# Interface substitutions in a minibinder against a PilZ domain-containing protein

The target is a PilZ domain-containing protein.

Target sequence: MQQFDDSDMQELKDIVRVGIVSSVNAGGMTARVKIQDQGIVTGDLKIVQNPPRAEIKIKSGSCPADCEVEIKPWIPTVGQWVLCLFKPDGEGDGFILGGI

Starting binder sequence: SDLDRRILRILKRERKELEEFRESLREVVEELKRIDEEYEGPSEGERRNIRRLIRNHEDLIRQIEALIRLVKRIERLYDKMLSQ

Folding the sequences together gives this model.
Amino acid sequence: MQQFDDSDMQELKDIVRVGIVSSVNAGGMTARVKIQDQGIVTGDLKIVQNPPRAEIKIKSGSCPADCEVEIKPWIPTVGQWVLCLFKPDGEGDGFILGGI
Amino acid sequence: SDLDRRILRILKRERKELEEFRESLREVVEELKRIDEEYEGPSEGERRNIRRLIRNHEDLIRQIEALIRLVKRIERLYDKMLSQ
């Protein structure tokens, strides 16, 4: 059994954070988040798409040129609590994984 | 802490939803491949759209698979932390 240590704790604190959506860019599928405990507003975080299965469908016609795939996007709202994952690259890049 | 347990619960929920999304995408890709395979029309040009859709969604599946692996790693860290 591996034990949890200070290095593991620091890894979690660097990667996983909670905050409130402060702005949304639906065209770019990004949002900015005010991080809990720091008051810092992030740069543009990428919104992870995790729609229900029923929202993906093929719109087919009589030939392959007419086929389309429809995915209904998920977009958080300003003021929503969200879970964020950050890349350890010093640029503040990261993702919004989902709502809390 | 209570927050940490909540975060782990949310991670497990999100991972399950990502796995379901991956399966839905696989079903879409399989259906597109059946449409492409069964098409008896005249030219490669008419099939370019559906083959592009197949490639793009196979790429998306690979991205989702990578994200699932990342979330599972984070879940293991939380499991270790909460088991202390």

All structures here are computed, and every effect on binding is a prediction drawn from them, not a measurement.

## The target's chain ends and the region around its A65

Trial 1 makes the substitutions E20Y/Q84Y in the starting binder. E20, in helix 1, has no stable target partner, while the terminal Q84 rests against target F4. The pair is expected to leave affinity about unchanged. Y20 reaches target R53, and Y84 keeps target F4 while hydrogen bonding to the backbone of target Q2. Binder L77 loses target D8 and E11, which may offset these gains. The starting design remains the current lead.

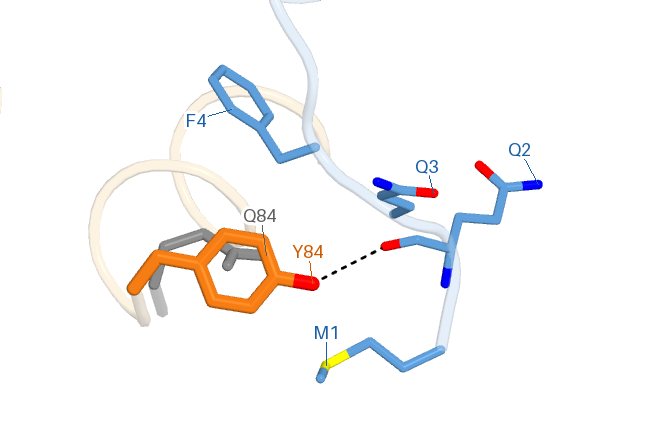
Q84Y beside target Q2 and F4, with the old side chain in gray, the new one in orange and target residues in blue. Throughout, dashed lines are the polar contacts of just the one model drawn; a bond that most other predictions lack is treated as absent in the text.

Trial 2 tests L11Y/R47I. L11, in helix 1, lies against target L83, whereas R47, in helix 2, makes no lasting contact. Affinity is expected to fall. The complex cannot be modeled reliably, so the new contacts are unknown. Tyrosine may be too bulky beside the target strand, although an effect of R47I cannot be excluded.

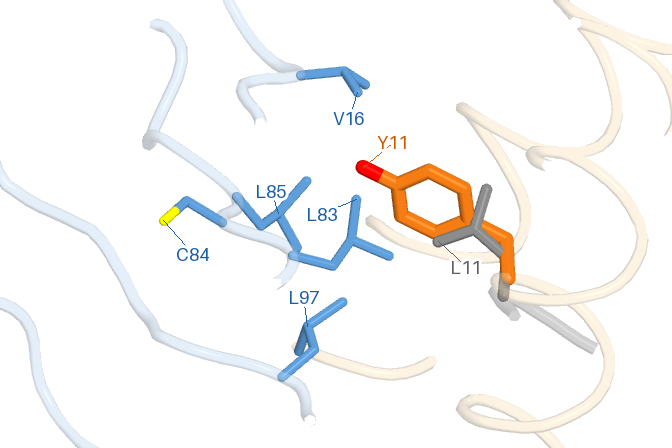
L11Y with target V16, L83, L85 and L97.

In trial 3, N49L/K80L replaces polar residues of helix 2. N49 hydrogen bonds to the backbone of target P64, A65 and C67, and K80 touches target Q2 and F4 and forms a salt bridge with target D8. These substitutions are expected to reduce affinity sharply. No dependable binding arrangement emerges. Leucine side chains can supply neither hydrogen bonds nor charge, so either loss could contribute.

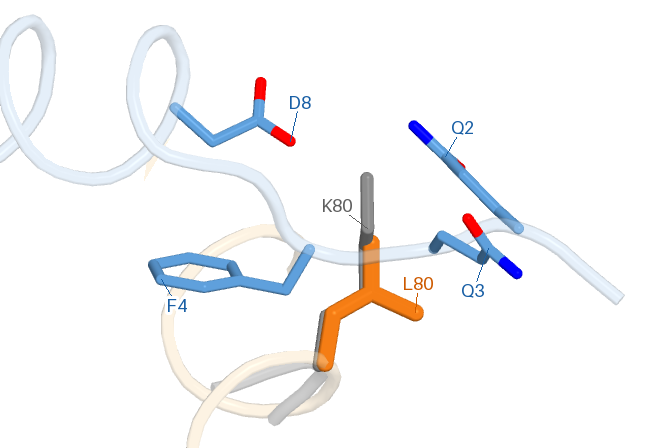
K80L near target Q2, F4 and D8.

Trial 4 introduces Y78F alone, at a helix 2 position that contacts target L12. Little change in affinity is expected, and the substitution is not kept. F78 retains target L12 and adds target V16, suggesting that the ring serves this hydrophobic patch and the hydroxyl is dispensable.

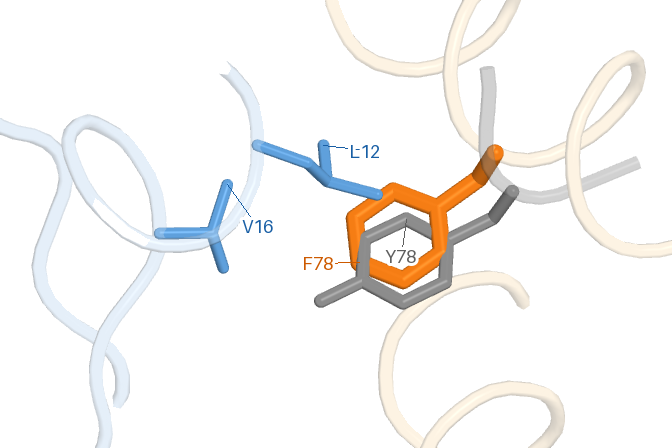
Y78F beside target L12 and V16.

Trial 5 combines L67Q/K80A. L67 sits against target V48, and K80 engages target Q2, F4 and D8. The combination is expected to reduce affinity. The binder's placement is too uncertain to assign contacts. Glutamine puts a polar group where leucine met a hydrophobic partner, and alanine removes both the reach and the charge of lysine, so either could be responsible.

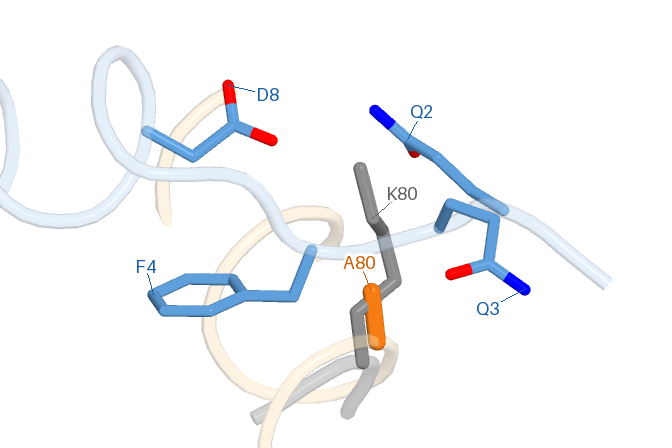
K80A with target Q2, F4 and D8.

Trial 6, N49V/Y78F, alters the asparagine bonded to the backbone around target A65 and the tyrosine next to target L12. A large loss of affinity is expected. The model gives no trustworthy contacts, but because Y78F alone is neutral, N49V is the likelier cause. Both hydrophobic replacements at binder position 49 accompany large predicted losses, consistent with a need for hydrogen bonding there.

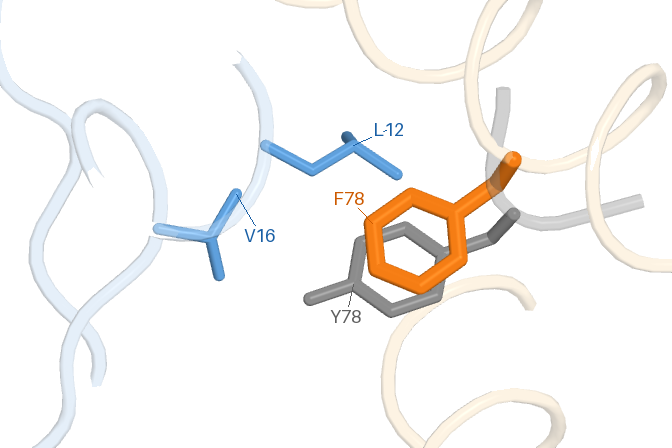
Y78F, from the N49V/Y78F variant, with target L12 and V16.

## Helix 1 along target N50 and I56

Trial 7 uses L25V to shorten a side chain that touches target I56. Affinity is expected to stay about the same, so the current lead is still the starting design. V25 also reaches target I56, which probably explains why the smaller hydrophobic residue is tolerated.

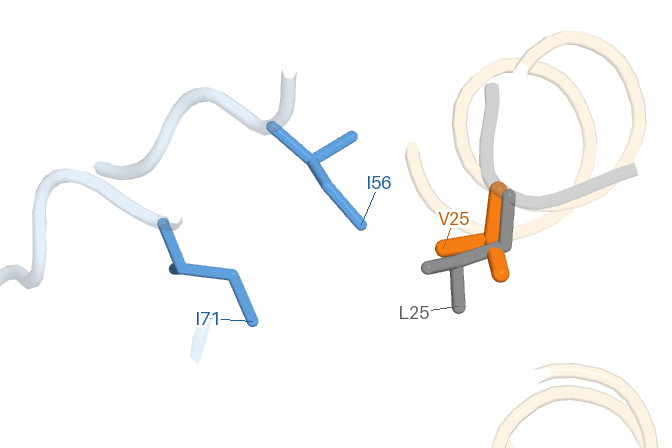
L25V near target I56 and I71.

Trial 8 reverses a charge with E17K, where the glutamate only grazes target N50. This substitution is expected to enhance affinity, and the variant becomes the current lead. K17 now lies against target N50. Elsewhere, binder S24 gains a hydrogen bond to the backbone of target A54, and binder I10 and V28 meet target L83 and A54, respectively, while binder F21 and I35 lose target I56 and C67. The longer lysine may help helix 1 settle differently along the target loop.

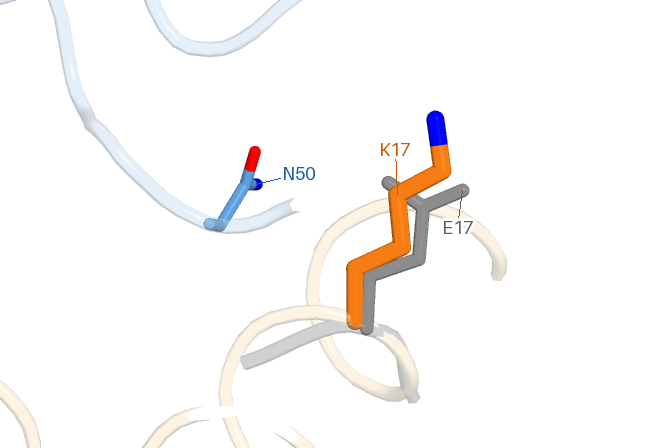
E17K beside target N50.

Trial 9 adds E14G/F21H to this lead. E14 hydrogen bonds to target N50 and touches target L97 and G98, while F21 contacts target Q49, N50, P52 and I71. The pair is expected to reduce affinity greatly. No reliable complex is obtained. Glycine removes the side chain and tends to destabilize helices, and histidine offers a smaller, more polar ring, so both are plausible causes.

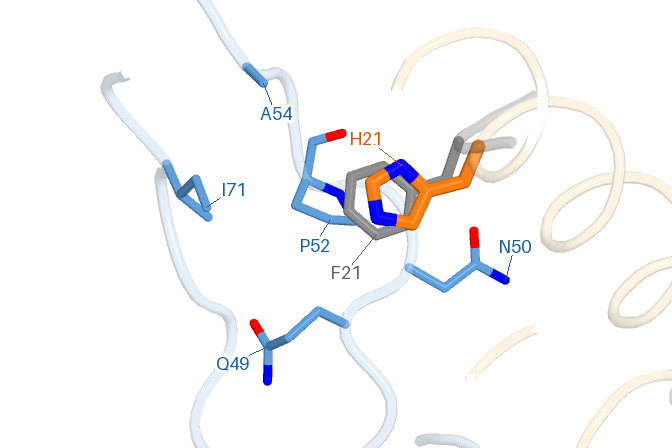
F21H among target Q49, N50, P52, A54 and I71.

## Helix 2 against the target's N-terminal helix and nearby strands

In trial 10, K17T/M81N changes the lysine beside target N50 and a methionine that contacts target F4 and M9. Expected affinity drops steeply. T17 still touches target N50, while N81 keeps target F4 but loses target M9. A short polar amide probably suits that hydrophobic patch poorly, though removing the favorable K17 may also matter.

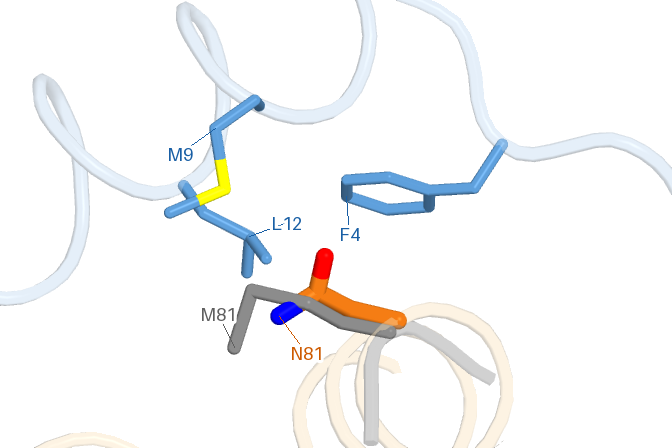
M81N with target F4, M9 and L12.

Trial 11 makes the single substitution V71Y at a position facing target L97. It is expected to reduce affinity severely. Y71 still contacts target L97, but binder E14 no longer does. New backbone hydrogen bonds from binder E14 and L18 to target N50, and a contact between binder F21 and target R53, do not compensate. The large ring may crowd the place where both binder helices meet the target strand.

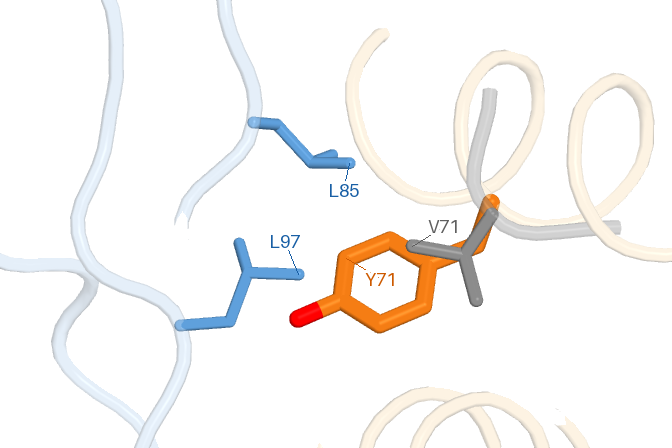
V71Y beside target L85 and L97.

Trial 12 tests L60R/I74L. L60 has only a glancing contact with target I71, and I74 rests on target V16 and L85. Enhanced affinity is expected, and both substitutions join E17K in the current lead. R60 makes fuller contact with target I71, L74 adds target I15 to the existing partners, and binder Y78 gains target V16. Leucine's shape may fit this hydrophobic patch better, and arginine offers more reach, but their contributions are not separated.

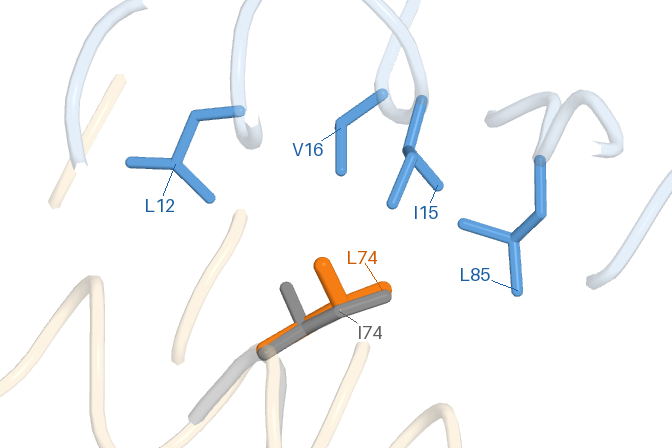
I74L among target L12, I15, V16 and L85.

## The target's C-terminal segment and the surface around its L83

Trial 13 introduces E14K/Y39E. E14 engages target N50, L97 and G98, and Y39, in the binder's loop, lies over target C63, P64 and A65. The variant is expected to have much lower affinity. K14 touches target V48, N50 and L97 and hydrogen bonds to the backbone of the last, whereas E39 has no stable partner. Binder L11, R13 and L18 also lose their interactions with target L83, G99 and N50, respectively. Loss of the loop's aromatic contact, disturbance of helix 1, or both could explain the result.

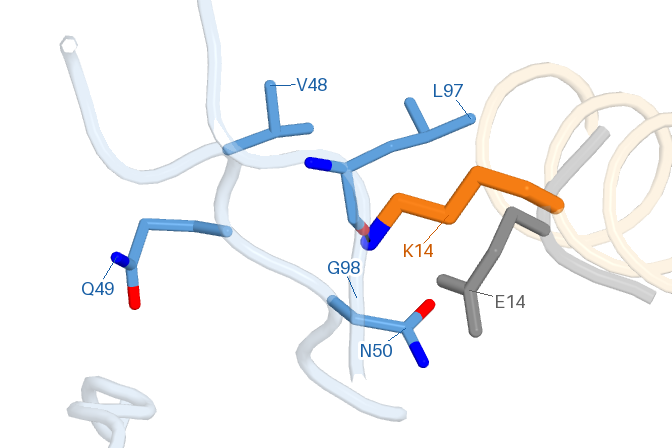
E14K with target V48, N50, L97 and G98.

Trial 14 pairs R13D/L74F. R13 donates a hydrogen bond to the backbone of target G99, and L74 contacts target I15, V16 and L85. Together they are expected to reduce affinity substantially. D13 makes no lasting contact, as suits a short side chain that normally cannot donate that bond. F74 keeps leucine's partners and adds target L12, but binder L77 and K80 lose target D8, and binder Q84 loses target F4. The ring may push the end of helix 2 away, compounding the loss of arginine.

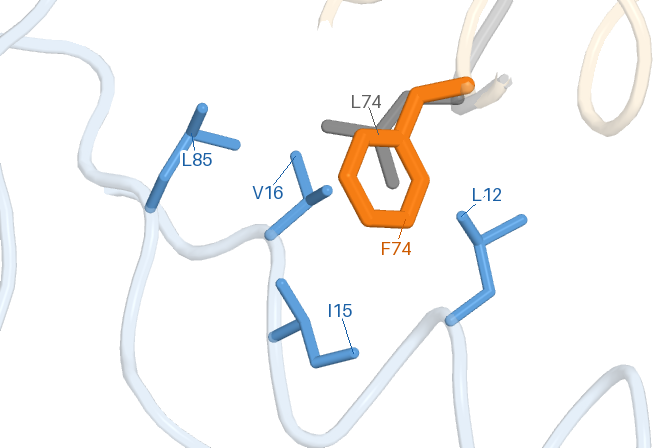
L74F among target L12, I15, V16 and L85.

In trial 15, I10A/L11I changes neighbors that both touch target L83, with I10 also reaching target I100. A reduction in affinity is expected. A10 retains only target I100, and I11 scarcely reaches target L83. Other losses include the salt bridge between binder R73 and target E11. Poorer coverage of target L83, from either substitution, is a plausible reason.

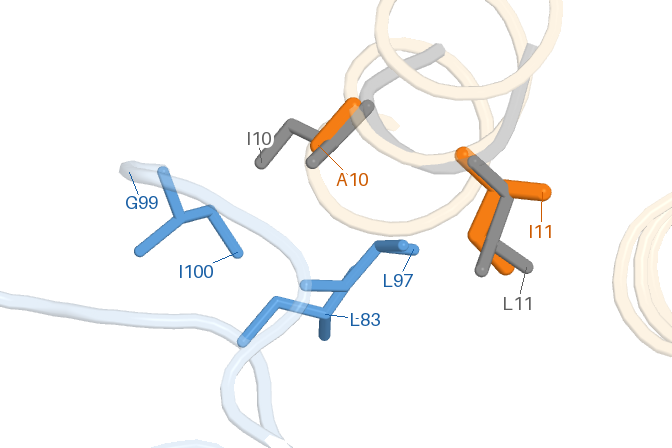
I10A/L11I near target L83, L97, G99 and I100.

Trial 16 tests I10T/E14Q. I10 spans target L83 and I100, while E14 hydrogen bonds to target N50 and lies against target L97 and G98. The pair is expected to enhance affinity and is carried into the current lead. T10 keeps both of isoleucine's partners, unlike alanine. Q14 stays against target L97 and G98 and now hydrogen bonds to the backbone of target L97 in place of target N50. A neutral amide may suit this site because it can donate to a backbone carbonyl. K14 also bonds to that backbone in trial 13, however, so the bond alone does not assure a gain, and neither substitution is tested singly.

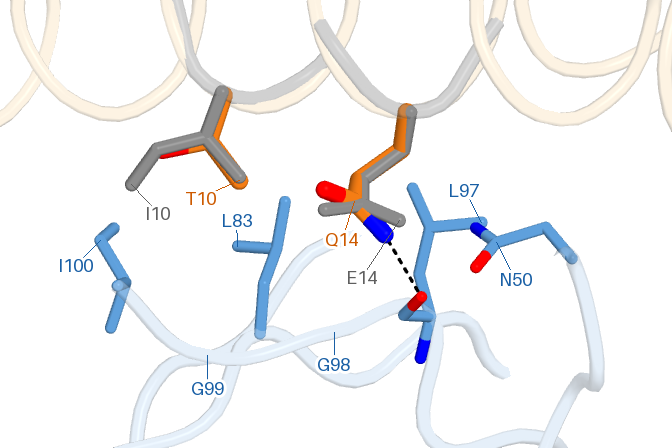
I10T/E14Q with target N50, L83, L97, G98 and I100.

Trial 17 makes L11I/R60L. L11 contacts target L83, and in this lead R60 only brushes target I71. Affinity is expected to decline sharply. I11 makes marginal contact with target L83 and L97, and L60 with target I71. Binder L74 loses target I15, while binder D4 gains a salt bridge to target K13. As in trial 15, isoleucine seems to fit position 11 less well than leucine, but the contacts do not explain the size of the loss.

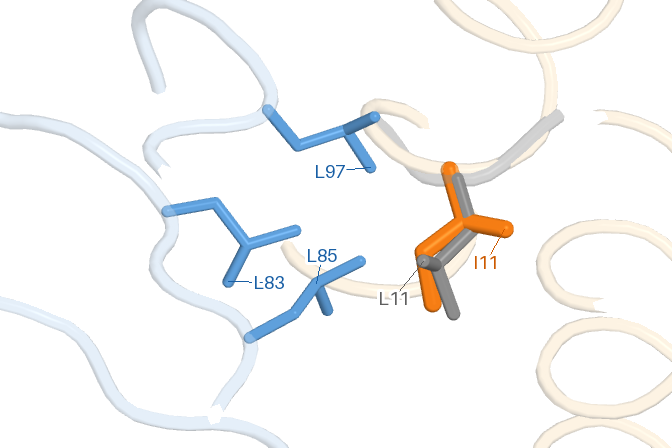
L11I beside target L83, L85 and L97.

Trial 18 combines R13M/Y78F. R13 bonds to the backbone of target G99, and Y78 touches target L12 and V16. This variant is expected to reduce affinity, leaving the current lead in place. F78 keeps both partners, but M13 loses the hydrogen bond and only skims target G99. Binder Q14 switches its bond from target L97 to target N50, binder L74 loses target I15, and binder D4 pairs with target K13. Since Y78F is neutral in the starting design, R13M is the more probable cause.

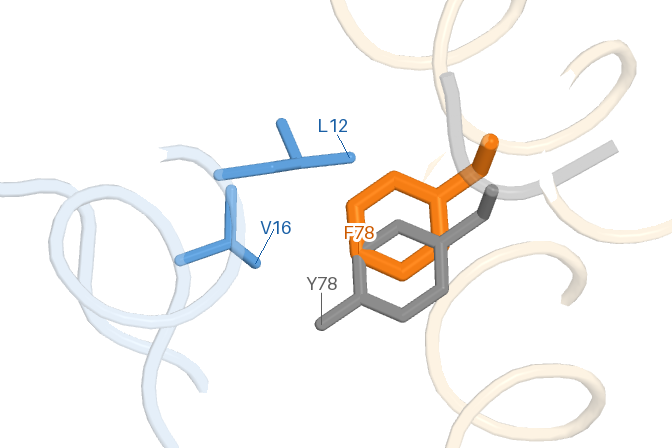
Y78F, from the R13M/Y78F variant, with target L12 and V16.

## The whole interface

The best design overall comes from trial 16 and carries I10T/E14Q/E17K/L60R/I74L. Together, these substitutions are expected to enhance affinity greatly over the starting design, and the interface is modeled with confidence.

Final binder sequence: SDLDRRILRTLKRQRKKLEEFRESLREVVEELKRIDEEYEGPSEGERRNIRRLIRNHEDRIRQIEALIRLVKRLERLYDKMLSQ

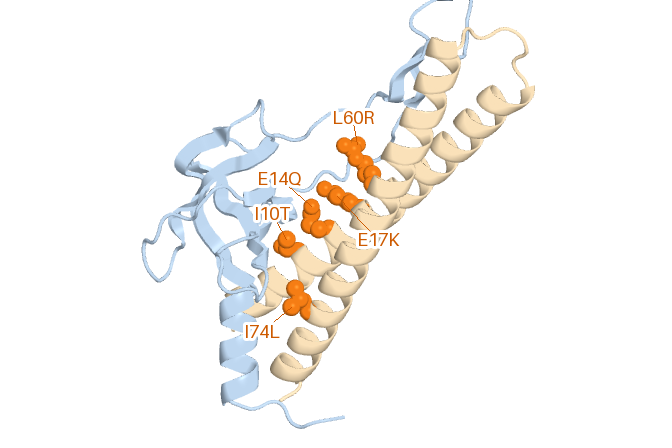
The final complex, with the target in pale blue, the binder in pale orange and side chains that differ from the start as orange spheres.

On binder helix 1, the predictions favor hydrogen bond donors facing the target's C-terminal backbone: R13 for target G99, and Q14, tested together with T10, for target L97. They also favor leucine at position 11 against target L83 and lysine at 17 beside target N50. The aromatic binder residues F21 and Y39 appear worth keeping against the target's loops, although each is changed only in a pair.

On helix 2, the predictions favor polar N49 against the backbone of target C67, a compact residue at 71, and hydrophobic side chains at 67, 74 and 81 for target V48, V16 and F4, respectively. L74 is favored in combination with R60, and paired trials support keeping K80 near the target's N-terminus. Binder positions 25 and 78 tolerate conservative changes.

The predictions disfavor tyrosine at binder position 71. With less certainty, because the substitutions come in pairs, they also disfavor large rings at 11 and 74, isoleucine at 11, loss of the donor at 13 or 49, and polar amides at 67 or 81.